Substitutions in a minibinder against a HicB family antitoxin

The target is a type II toxin-antitoxin system HicB family antitoxin, or possibly one domain of it.

Target sequence: MKKYYYPAVFQPEEVGYSVWLADINGAISQGDTLEEAIENIKDVLGLYVEDAQERKSELPKASDPADIVLEKDQVVSLIEFDLVEYHNKHRGL

Starting binder sequence: MEKTYKEILRPMFNSFKRKARIVGNLPEFEELMKELEELIEKISVDDKEGRRKILKIFEEIAEEAKEALRKRQ

This is the structural model for those sequences.
């Protein structure tokens, strides 16, 4: 079983949020609501986890959320991705 | 399936478009963004090679954006 924990930074926008993973370059998404942004960045993390497993490589080390420097209005939260849960969802077609 | 690659990649692309307005209008960004959009719209279910190529382009754009911002500082 494998669970991955990465801090994501959320930026409020005129509508919804921009969100990105602090430690994985290019891992950015958005949502019209906070819940949607959370779900979308979890899906993004899943793509990077899947890619790393296929390449038999490791993802970058996750930062401590407390060490992340935030700009005005930004919020950080820890995102969990459960590889076992992900595979179970996709077997159920 | 909960989401396809395309359904995950489209919000990523839209986020990059929004952020690109902040970085400024660089010609190489425009070319990469157009290539990225085309690849995302063509990606088929379980196209792992397509997914990996697209993720690498996202990483490249993010790195170039950071470099462009550093130069402007």
């Amino acid at each position: 079983m494998k669970k991955y924990y990465y801090p994501a930074v959320f930026q409020p926008e005129e509508v919804g949020y921009s969100v990105w993973l602090a430690d994985i370059n290019g891992a950015i998404s958005q949502g019209d609501t906070l819940e949607e942004a959370i779900e979308n960045i979890k899906d993004v993390l899943g793509l990077y986890v899947e890619d790393a497993q296929e390449r038999k490589s490791e993802l970058p080390k996750a930062s401590d959320p407390a060490d992340i420097v935030l700009e005005k209005d930004q919020v950080v939260s820890l995102i969990e991705f459960d590889l076992v849960e992900y595979h179970n969802k996709h077997r159920g077609l | 399936m909960e989401k396809t690659y395309k359904e995950i990649l489209r919000p990523m692309f839209n986020s990059f478009k929004r952020k690109a307005r902040i970085v400024g209008n660089l010609p190489e960004f425009e070319e990469l963004m157009k290539e990225l959009e085309e690849l995302i719209e063509k990606i088929s279910v379980d196209d792992k090679e397509g997914r990996r190529k697209i993720l690498k382009i996202f990483e490249e754009i993010a790195e170039e954006a950071k470099e462009a911002l550093r130069k402007r500082q």

All structures and binding outcomes here are computed predictions, and none has been tested experimentally.

What happens when the starting binder, our first reference, receives p.Ile8Phe and p.Asn14Tyr in helix 1 and p.Leu55Arg in helix 3?

Result: The modelled interface deteriorates severely, and the mutant finds no reliable placement. In the reference, binder Ile8 rests against target Asp43, Val44 and Leu47, and binder Leu55 against target Leu47 and Tyr48, while binder Asn14 only grazes the target. A bulky ring and a charge probably fit this largely hydrophobic patch poorly, though their effects cannot be separated.

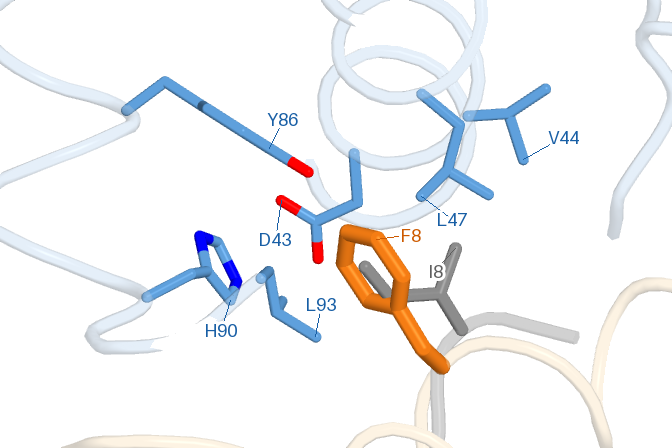
Binder p.Ile8Phe near target Asp43, Val44 and Leu47, with the old side chain gray, the new one orange and target residues blue. Each close-up shows one of several predicted models, with close polar atoms joined by dashes; the text follows the consensus of the predictions, so the two can differ.

How does the binder fare with p.Tyr5Phe and p.Arg18Gln in helix 1 and p.Lys66Arg in helix 3?

Result: Predicted affinity falls. Binder Phe5 still meets target Leu47 but lacks the hydroxyl for tyrosine's hydrogen bond to target Glu50. Binder Gln18 gives up arginine's contact with target Glu13, while binder Arg66 preserves a hydrogen bond to target Asn25. The losses at the glutamates may explain the decline.

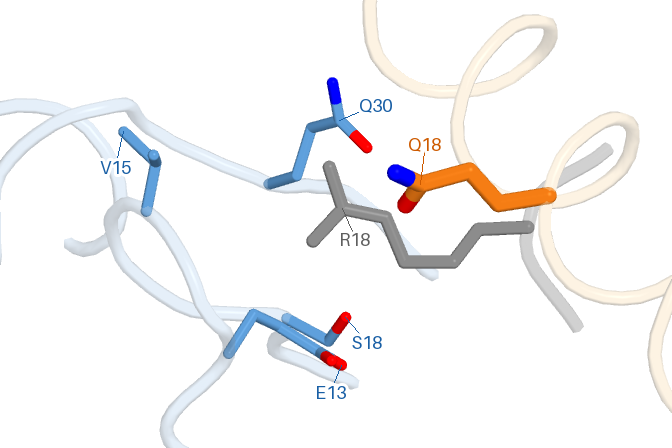
Binder p.Arg18Gln near target Glu13 and Gln30.

What follows from p.Lys3Arg in the N-terminal loop, with p.Lys48Thr and p.Arg52Ile in helix 3?

Result: This mutant is predicted to bind more weakly. Binder Arg3, although still positive, keeps neither lysine's hydrogen bond to target Asn40 nor its salt bridge to target Asp43. The helix 3 substitutions remove salt bridges to target Glu50, Asp51 and Glu54. Shedding so much charge pairing at once probably hurts on this acidic surface.

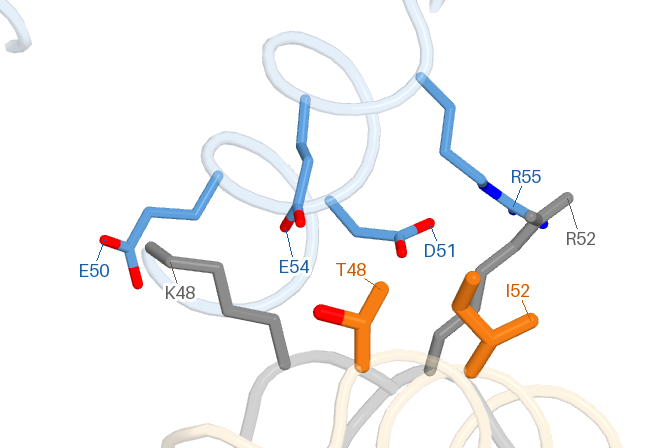
Binder p.Arg52Ile and p.Lys48Thr near target Glu50, Asp51, Glu54 and Arg55.

What do p.Pro11Val in helix 1 and p.Ala62Ile in helix 3 do?

Result: The modelled interface deteriorates. Binder Val11, like proline, only skims target Ser29, Gln30 and Asn40, while the larger binder Ile62 now presses on target Gly26. Elsewhere, binder Tyr5 loses target Glu50 and binder Lys48 loses its salt bridge to target Glu54. Added bulk may shift the binder, but that is an inference.

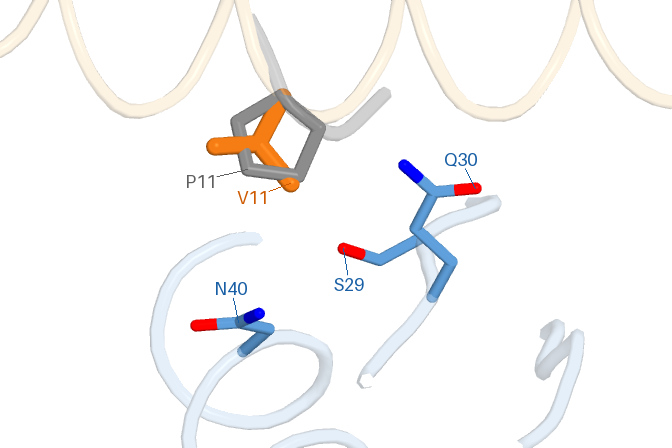
Binder p.Pro11Val near target Ser29, Gln30 and Asn40.

What about p.Glu2Lys in the N-terminal loop, p.Lys19Arg in helix 1 and p.Arg52Val in helix 3?

Result: Predicted affinity drops. Binder position 2 trades contact with target Lys89 for contact with target His90 and a salt bridge to target Glu50. Binder Arg19 lies on target Trp20 and Ile28, as lysine does. Binder Val52, however, cannot pair with target Asp51, a loss shared with the Ile52 mutant and a possible cause.

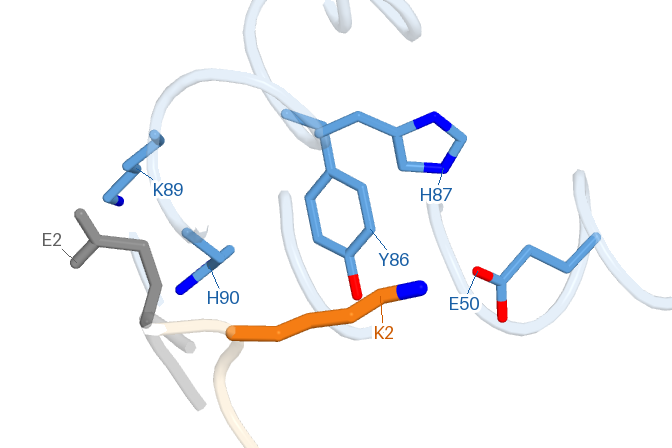
Binder p.Glu2Lys near target Glu50, Lys89 and His90.

How does the complex respond to p.Met12Ile in helix 1 and p.Arg51Tyr in helix 3?

Result: The modelled interface deteriorates sharply, leaving no trustworthy binding arrangement. In the reference, binder Met12 sits on target Val44, and binder Arg51 lies along target Leu47 while pairing with target Glu50, Asp51 and Glu54. Tyrosine cannot supply that charge, and branched isoleucine lacks methionine's flexible reach. Either could be responsible.

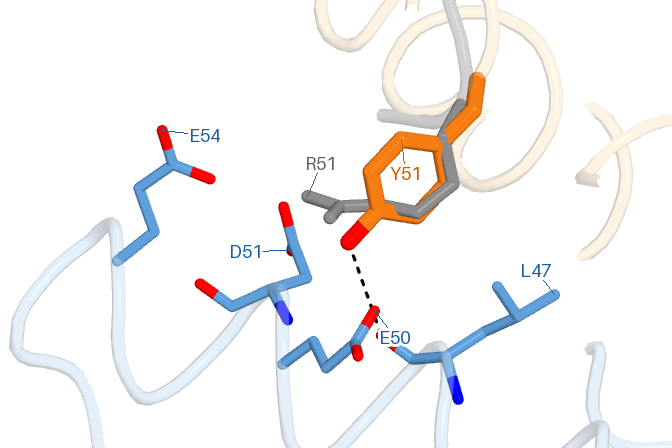
Binder p.Arg51Tyr near target Leu47, Glu50, Asp51 and Glu54.

What comes of p.Glu2Val in the N-terminal loop, with p.Leu9Met and p.Pro11Ile in helix 1?

Result: Predicted affinity rises, and this mutant becomes the reference, carrying all three substitutions forward. Binder Val2 adds target His90 to the existing contact with target Lys89. Binder Met9 keeps target Leu47, and binder Ile11 stays peripheral. Replacing proline may steady the helix, but the Val11 mutant shows that this does not guarantee a gain. Binder Lys48 and Arg51 actually lose some charge pairing, so the contacts explain the outcome only partly.

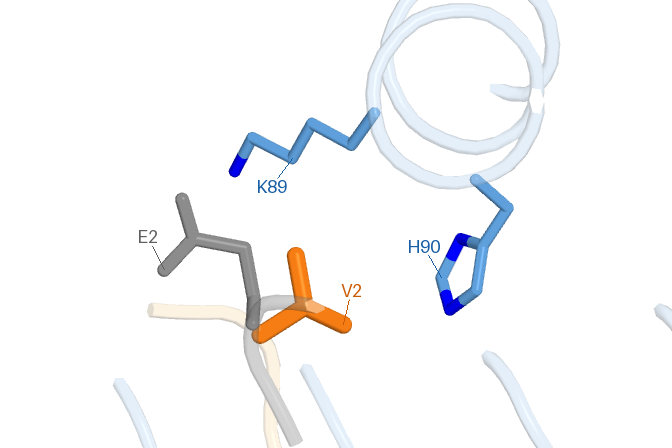
Binder p.Glu2Val near target Lys89 and His90.

What is the effect of p.Met12Val and p.Lys19Asn in helix 1, with p.Lys48Arg in helix 3?

Result: Weaker binding is predicted. Binder Val12 still touches target Val44, but the short binder Asn19 loses the salt bridge to target Glu13 and the packing on target Ile28 that lysine makes in this reference. Binder Arg48 gains a salt bridge and a backbone hydrogen bond to target Glu54, which apparently cannot offset the helix 1 changes.

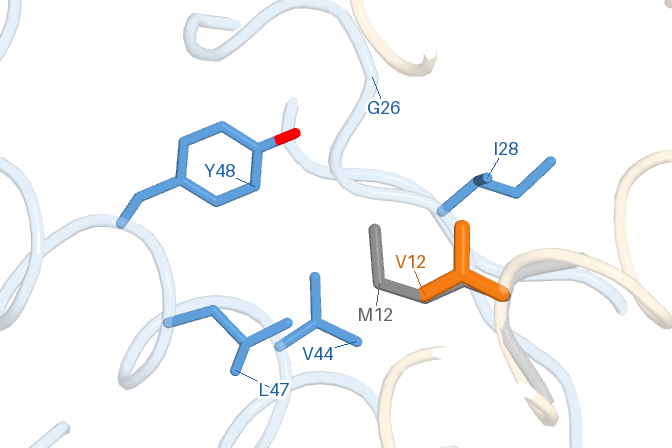
Binder p.Met12Val near target Ile28, Val44 and Leu47.

Where do p.Arg18Phe in helix 1 and p.Lys48Tyr in helix 3 lead?

Result: Predicted affinity is essentially unchanged, and the reference stays. Binder Phe18 keeps contact with target Glu13 while giving up a hydrogen bond to the backbone of target Val15. Binder Tyr48 leans on target Glu54, as lysine does. Neither position seems to require a positive charge here.

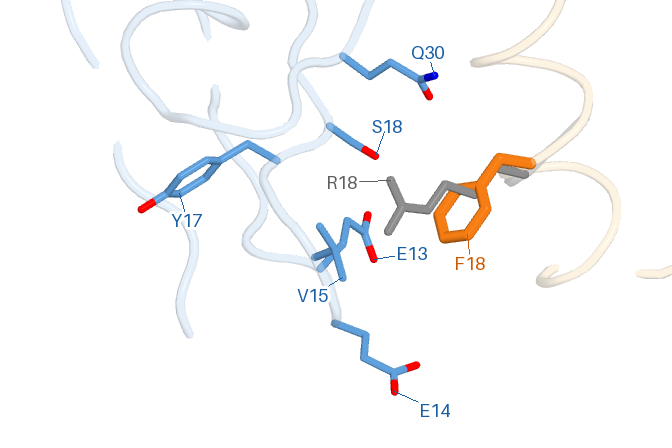
Binder p.Arg18Phe near target Glu13 and Val15.

How do p.Lys3His in the N-terminal loop and p.Met9Tyr in helix 1 perform?

Result: The modelled interface holds steady. Binder His3 replaces lysine's links to target Asn40 and Asp43 with a hydrogen bond to that same aspartate and, through its backbone, another to target His90. Binder Tyr9 still covers target Leu47. A neutral hydrogen bond seems able to stand in for the salt bridge.

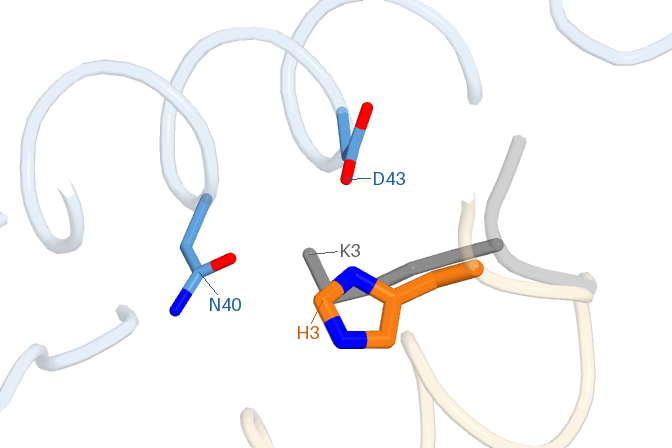
Binder p.Lys3His near target Asn40 and Asp43.

What happens with p.Asn14Ala in helix 1 and p.Lys48Ala in helix 3?

Result: The mutant is predicted to bind about as tightly as the reference. Binder position 14 only brushes target Gln30 either way, and binder Ala48 is too short to pack properly on target Glu54. Trimming both side chains at no clear cost suggests that neither contributes much.

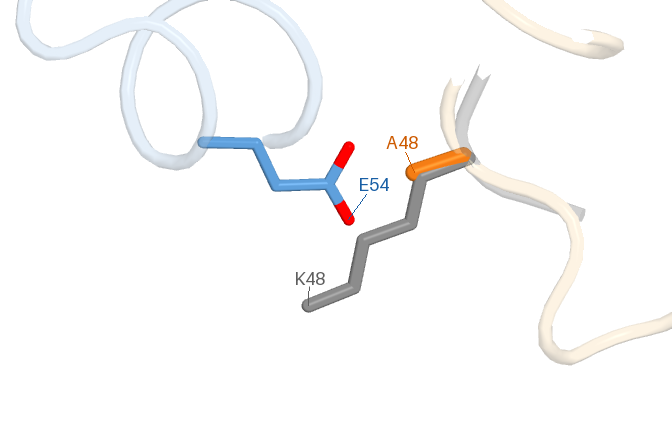
Binder p.Lys48Ala near target Glu54.

What do p.Val2His in the N-terminal loop, p.Met9Val in helix 1 and p.Arg52Glu in helix 3 bring?

Result: Predicted affinity stays level. Binder His2 and Val9 largely withdraw from target His90 and Leu47, respectively. In the reference, binder Arg52 pairs with target Asp51 but sits close to the like-charged target Arg55. Glutamate pairs with that arginine instead, possibly offsetting the lost packing.

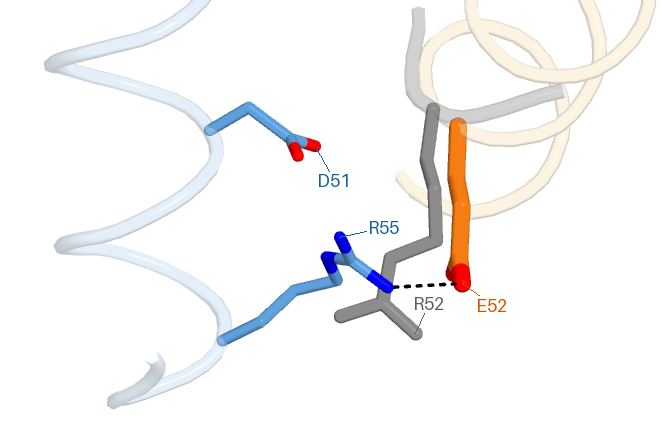
Binder p.Arg52Glu near target Asp51 and Arg55.

What is the outcome of p.Arg18Leu in helix 1 with p.Arg51His in helix 3?

Result: Predicted affinity falls steeply, and the binder adopts a different pose. Binder Leu18 leaves target Glu13 and Val15 and finds no stable partner. Binder His51 loses the salt bridge to target Glu54 and merely grazes target Ile28, Val44 and Leu47. Since phenylalanine is tolerated at position 18 and the Tyr51 mutant also fares badly, losing binder Arg51 is the likelier cause.

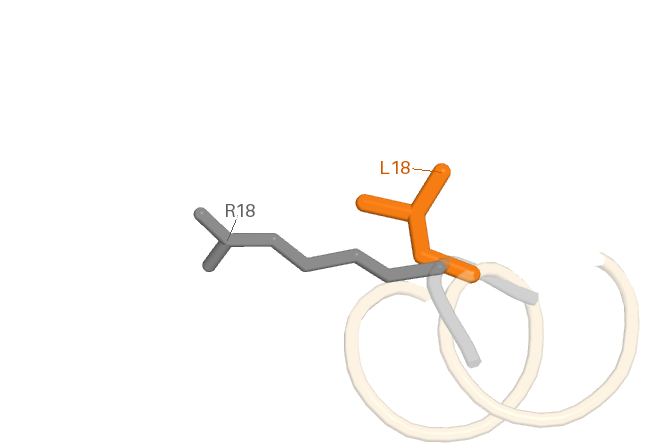
Binder p.Arg18Leu, with the old binder laid onto the new pose and no target residue close enough to draw.

How does the binder respond to p.Ile22Lys in helix 1 and p.Arg52His in helix 3?

Result: The modelled interface improves, and this mutant becomes the reference with both substitutions. Binder Lys22 forms a salt bridge to target Glu13, which isoleucine hardly reaches. Binder His52 packs against and hydrogen-bonds to both target Asp51 and Arg55, relieving arginine's like-charge encounter. Binder Glu49 also gains a salt bridge to target Arg55. Both substitutions suit the local charges, so neither earns sole credit.

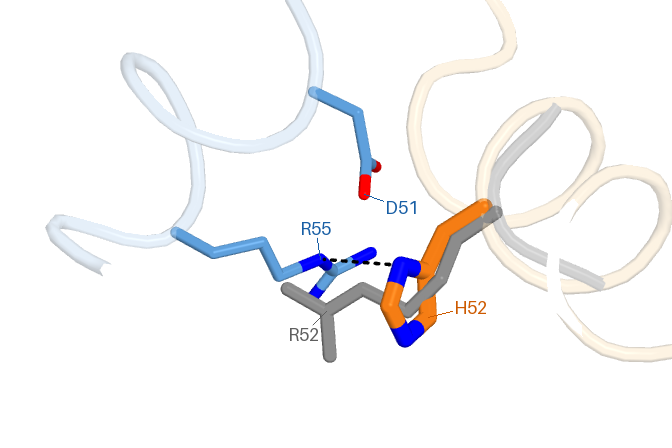
Binder p.Arg52His near target Asp51 and Arg55.

What results from p.Ser15Ala in helix 1, with p.Lys48Ala and p.Glu59Asp in helix 3?

Result: Predicted affinity hardly moves, so the reference stays. Binder Ala15 loses serine's hydrogen bonds to the backbone of target Ser29 and Gln30 but still nestles against that strand. Binder Ala48 again pulls back from target Glu54. Binder Asp59 adds hydrogen bonds to target Tyr48 and the backbone of target Gly26, which may compensate.

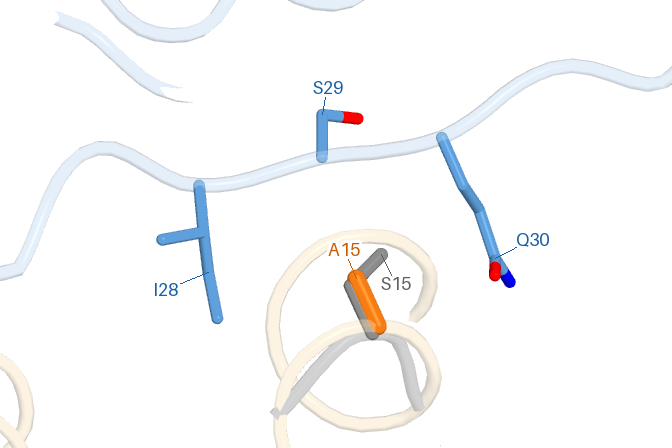
Binder p.Ser15Ala near target Ile28, Ser29 and Gln30.

What about p.Val2Ile in the N-terminal loop, p.Lys19Arg in helix 1 and p.Leu55Phe in helix 3?

Result: The mutant is predicted to bind more weakly. Binder Ile2 loses valine's contacts with target His90 and Leu93. Binder Arg19 extends from target Ile28 to target Ser18 and Trp20, and binder Phe55 keeps leucine's partners, target Leu47, Tyr48 and Asp51. Binder His52 loses its hydrogen bond to target Arg55, so the larger side chains may disturb the fit nearby.

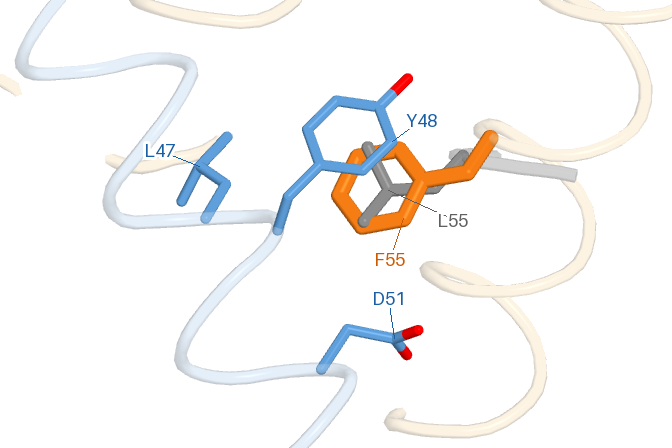
Binder p.Leu55Phe near target Leu47, Tyr48 and Asp51.

What follows from p.Tyr5His in helix 1, with p.Lys48Ala and p.Glu63Gln in helix 3?

Result: The modelled interface is comparable to the reference. Binder His5 retains both the contact with target Leu47 and the hydrogen bond to target Glu50, which phenylalanine cannot make. Binder Gln63 keeps glutamate's hydrogen bond to target Asn25, and binder Ala48 again gives up packing on target Glu54. Preserving the hydrogen bonds probably matters more than the exact side chains.

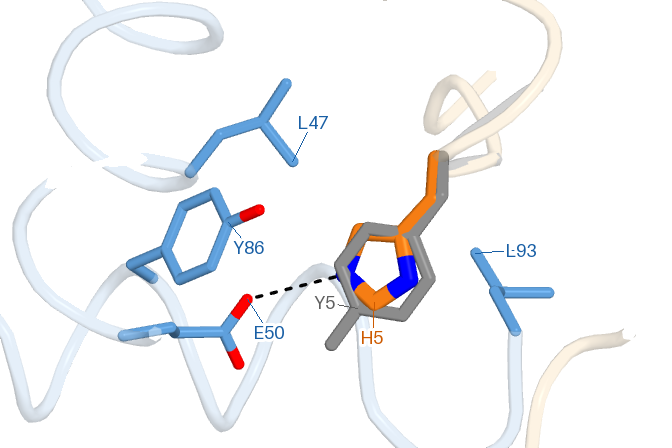
Binder p.Tyr5His near target Leu47 and Glu50.

How does the binder fare with p.Ile11Leu and p.Phe16Val in helix 1 and p.Glu59Met in helix 3?

Result: Predicted affinity shows no clear change. Binder position 11 shifts its contact from target Ser29 to target Asn40, and binder position 59 from target Tyr48 to target Asn25. Binder position 16 only skims target Ile28 either way. These sites seem accommodating, even though binder Lys3 loses its salt bridge to target Asp43.

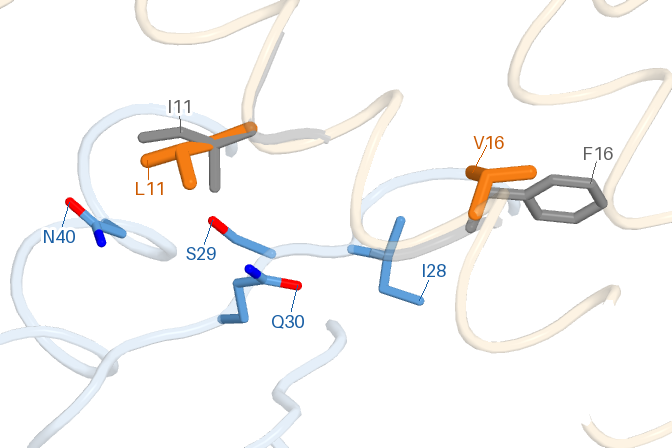
Binder p.Ile11Leu and p.Phe16Val near target Ile28, Ser29 and Asn40.

The best design overall carries p.Glu2Val, p.Leu9Met, p.Pro11Ile, p.Ile22Lys and p.Arg52His. Its interface is modelled with confidence, and it is predicted to bind more tightly than the starting binder.

Final binder sequence: MVKTYKEIMRIMFNSFKRKARKVGNLPEFEELMKELEELIEKISVDDKEGRHKILKIFEEIAEEAKEALRKRQ

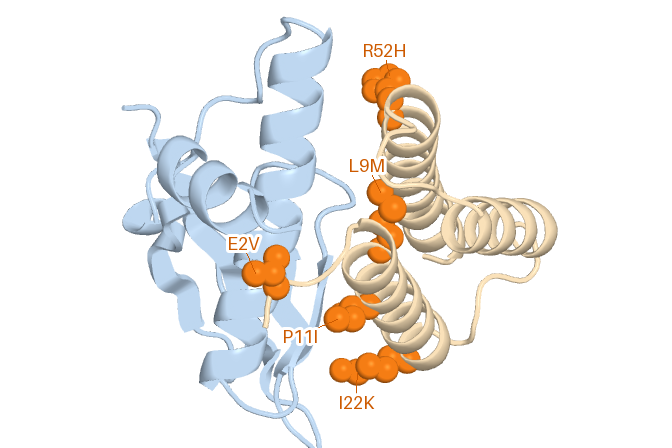
The whole final complex, with the target pale blue, the binder pale orange and side chains that differ from the start as orange spheres.

What does this target want from a binder? The predictions favor aliphatic side chains over the patch formed by target Val44, Leu47 and Tyr48, supplied by binder Ile8, Met12 and Leu55. They also favor binder Arg51 facing target Glu54, and binder Lys19 against target Ile28. Every mutant altering one of these positions scores poorly in the predictions, though always alongside other substitutions.

Around that patch, the predictions favor polar partners: a hydrogen-bonding ring at binder position 5 for target Glu50, lysine or histidine at binder position 3 for target Asp43, and lysine at binder position 22 for target Glu13. At binder position 52 they favor histidine, which can engage both target Asp51 and Arg55. Small side chains at binder position 15 fit against the target strand, while binder positions 9, 48 and 59 accept varied chemistry.

The predictions argue against rings or charges at binder positions 8 and 55, shorter branched residues at position 12, replacing the arginine at position 51, and purely hydrophobic side chains at position 52.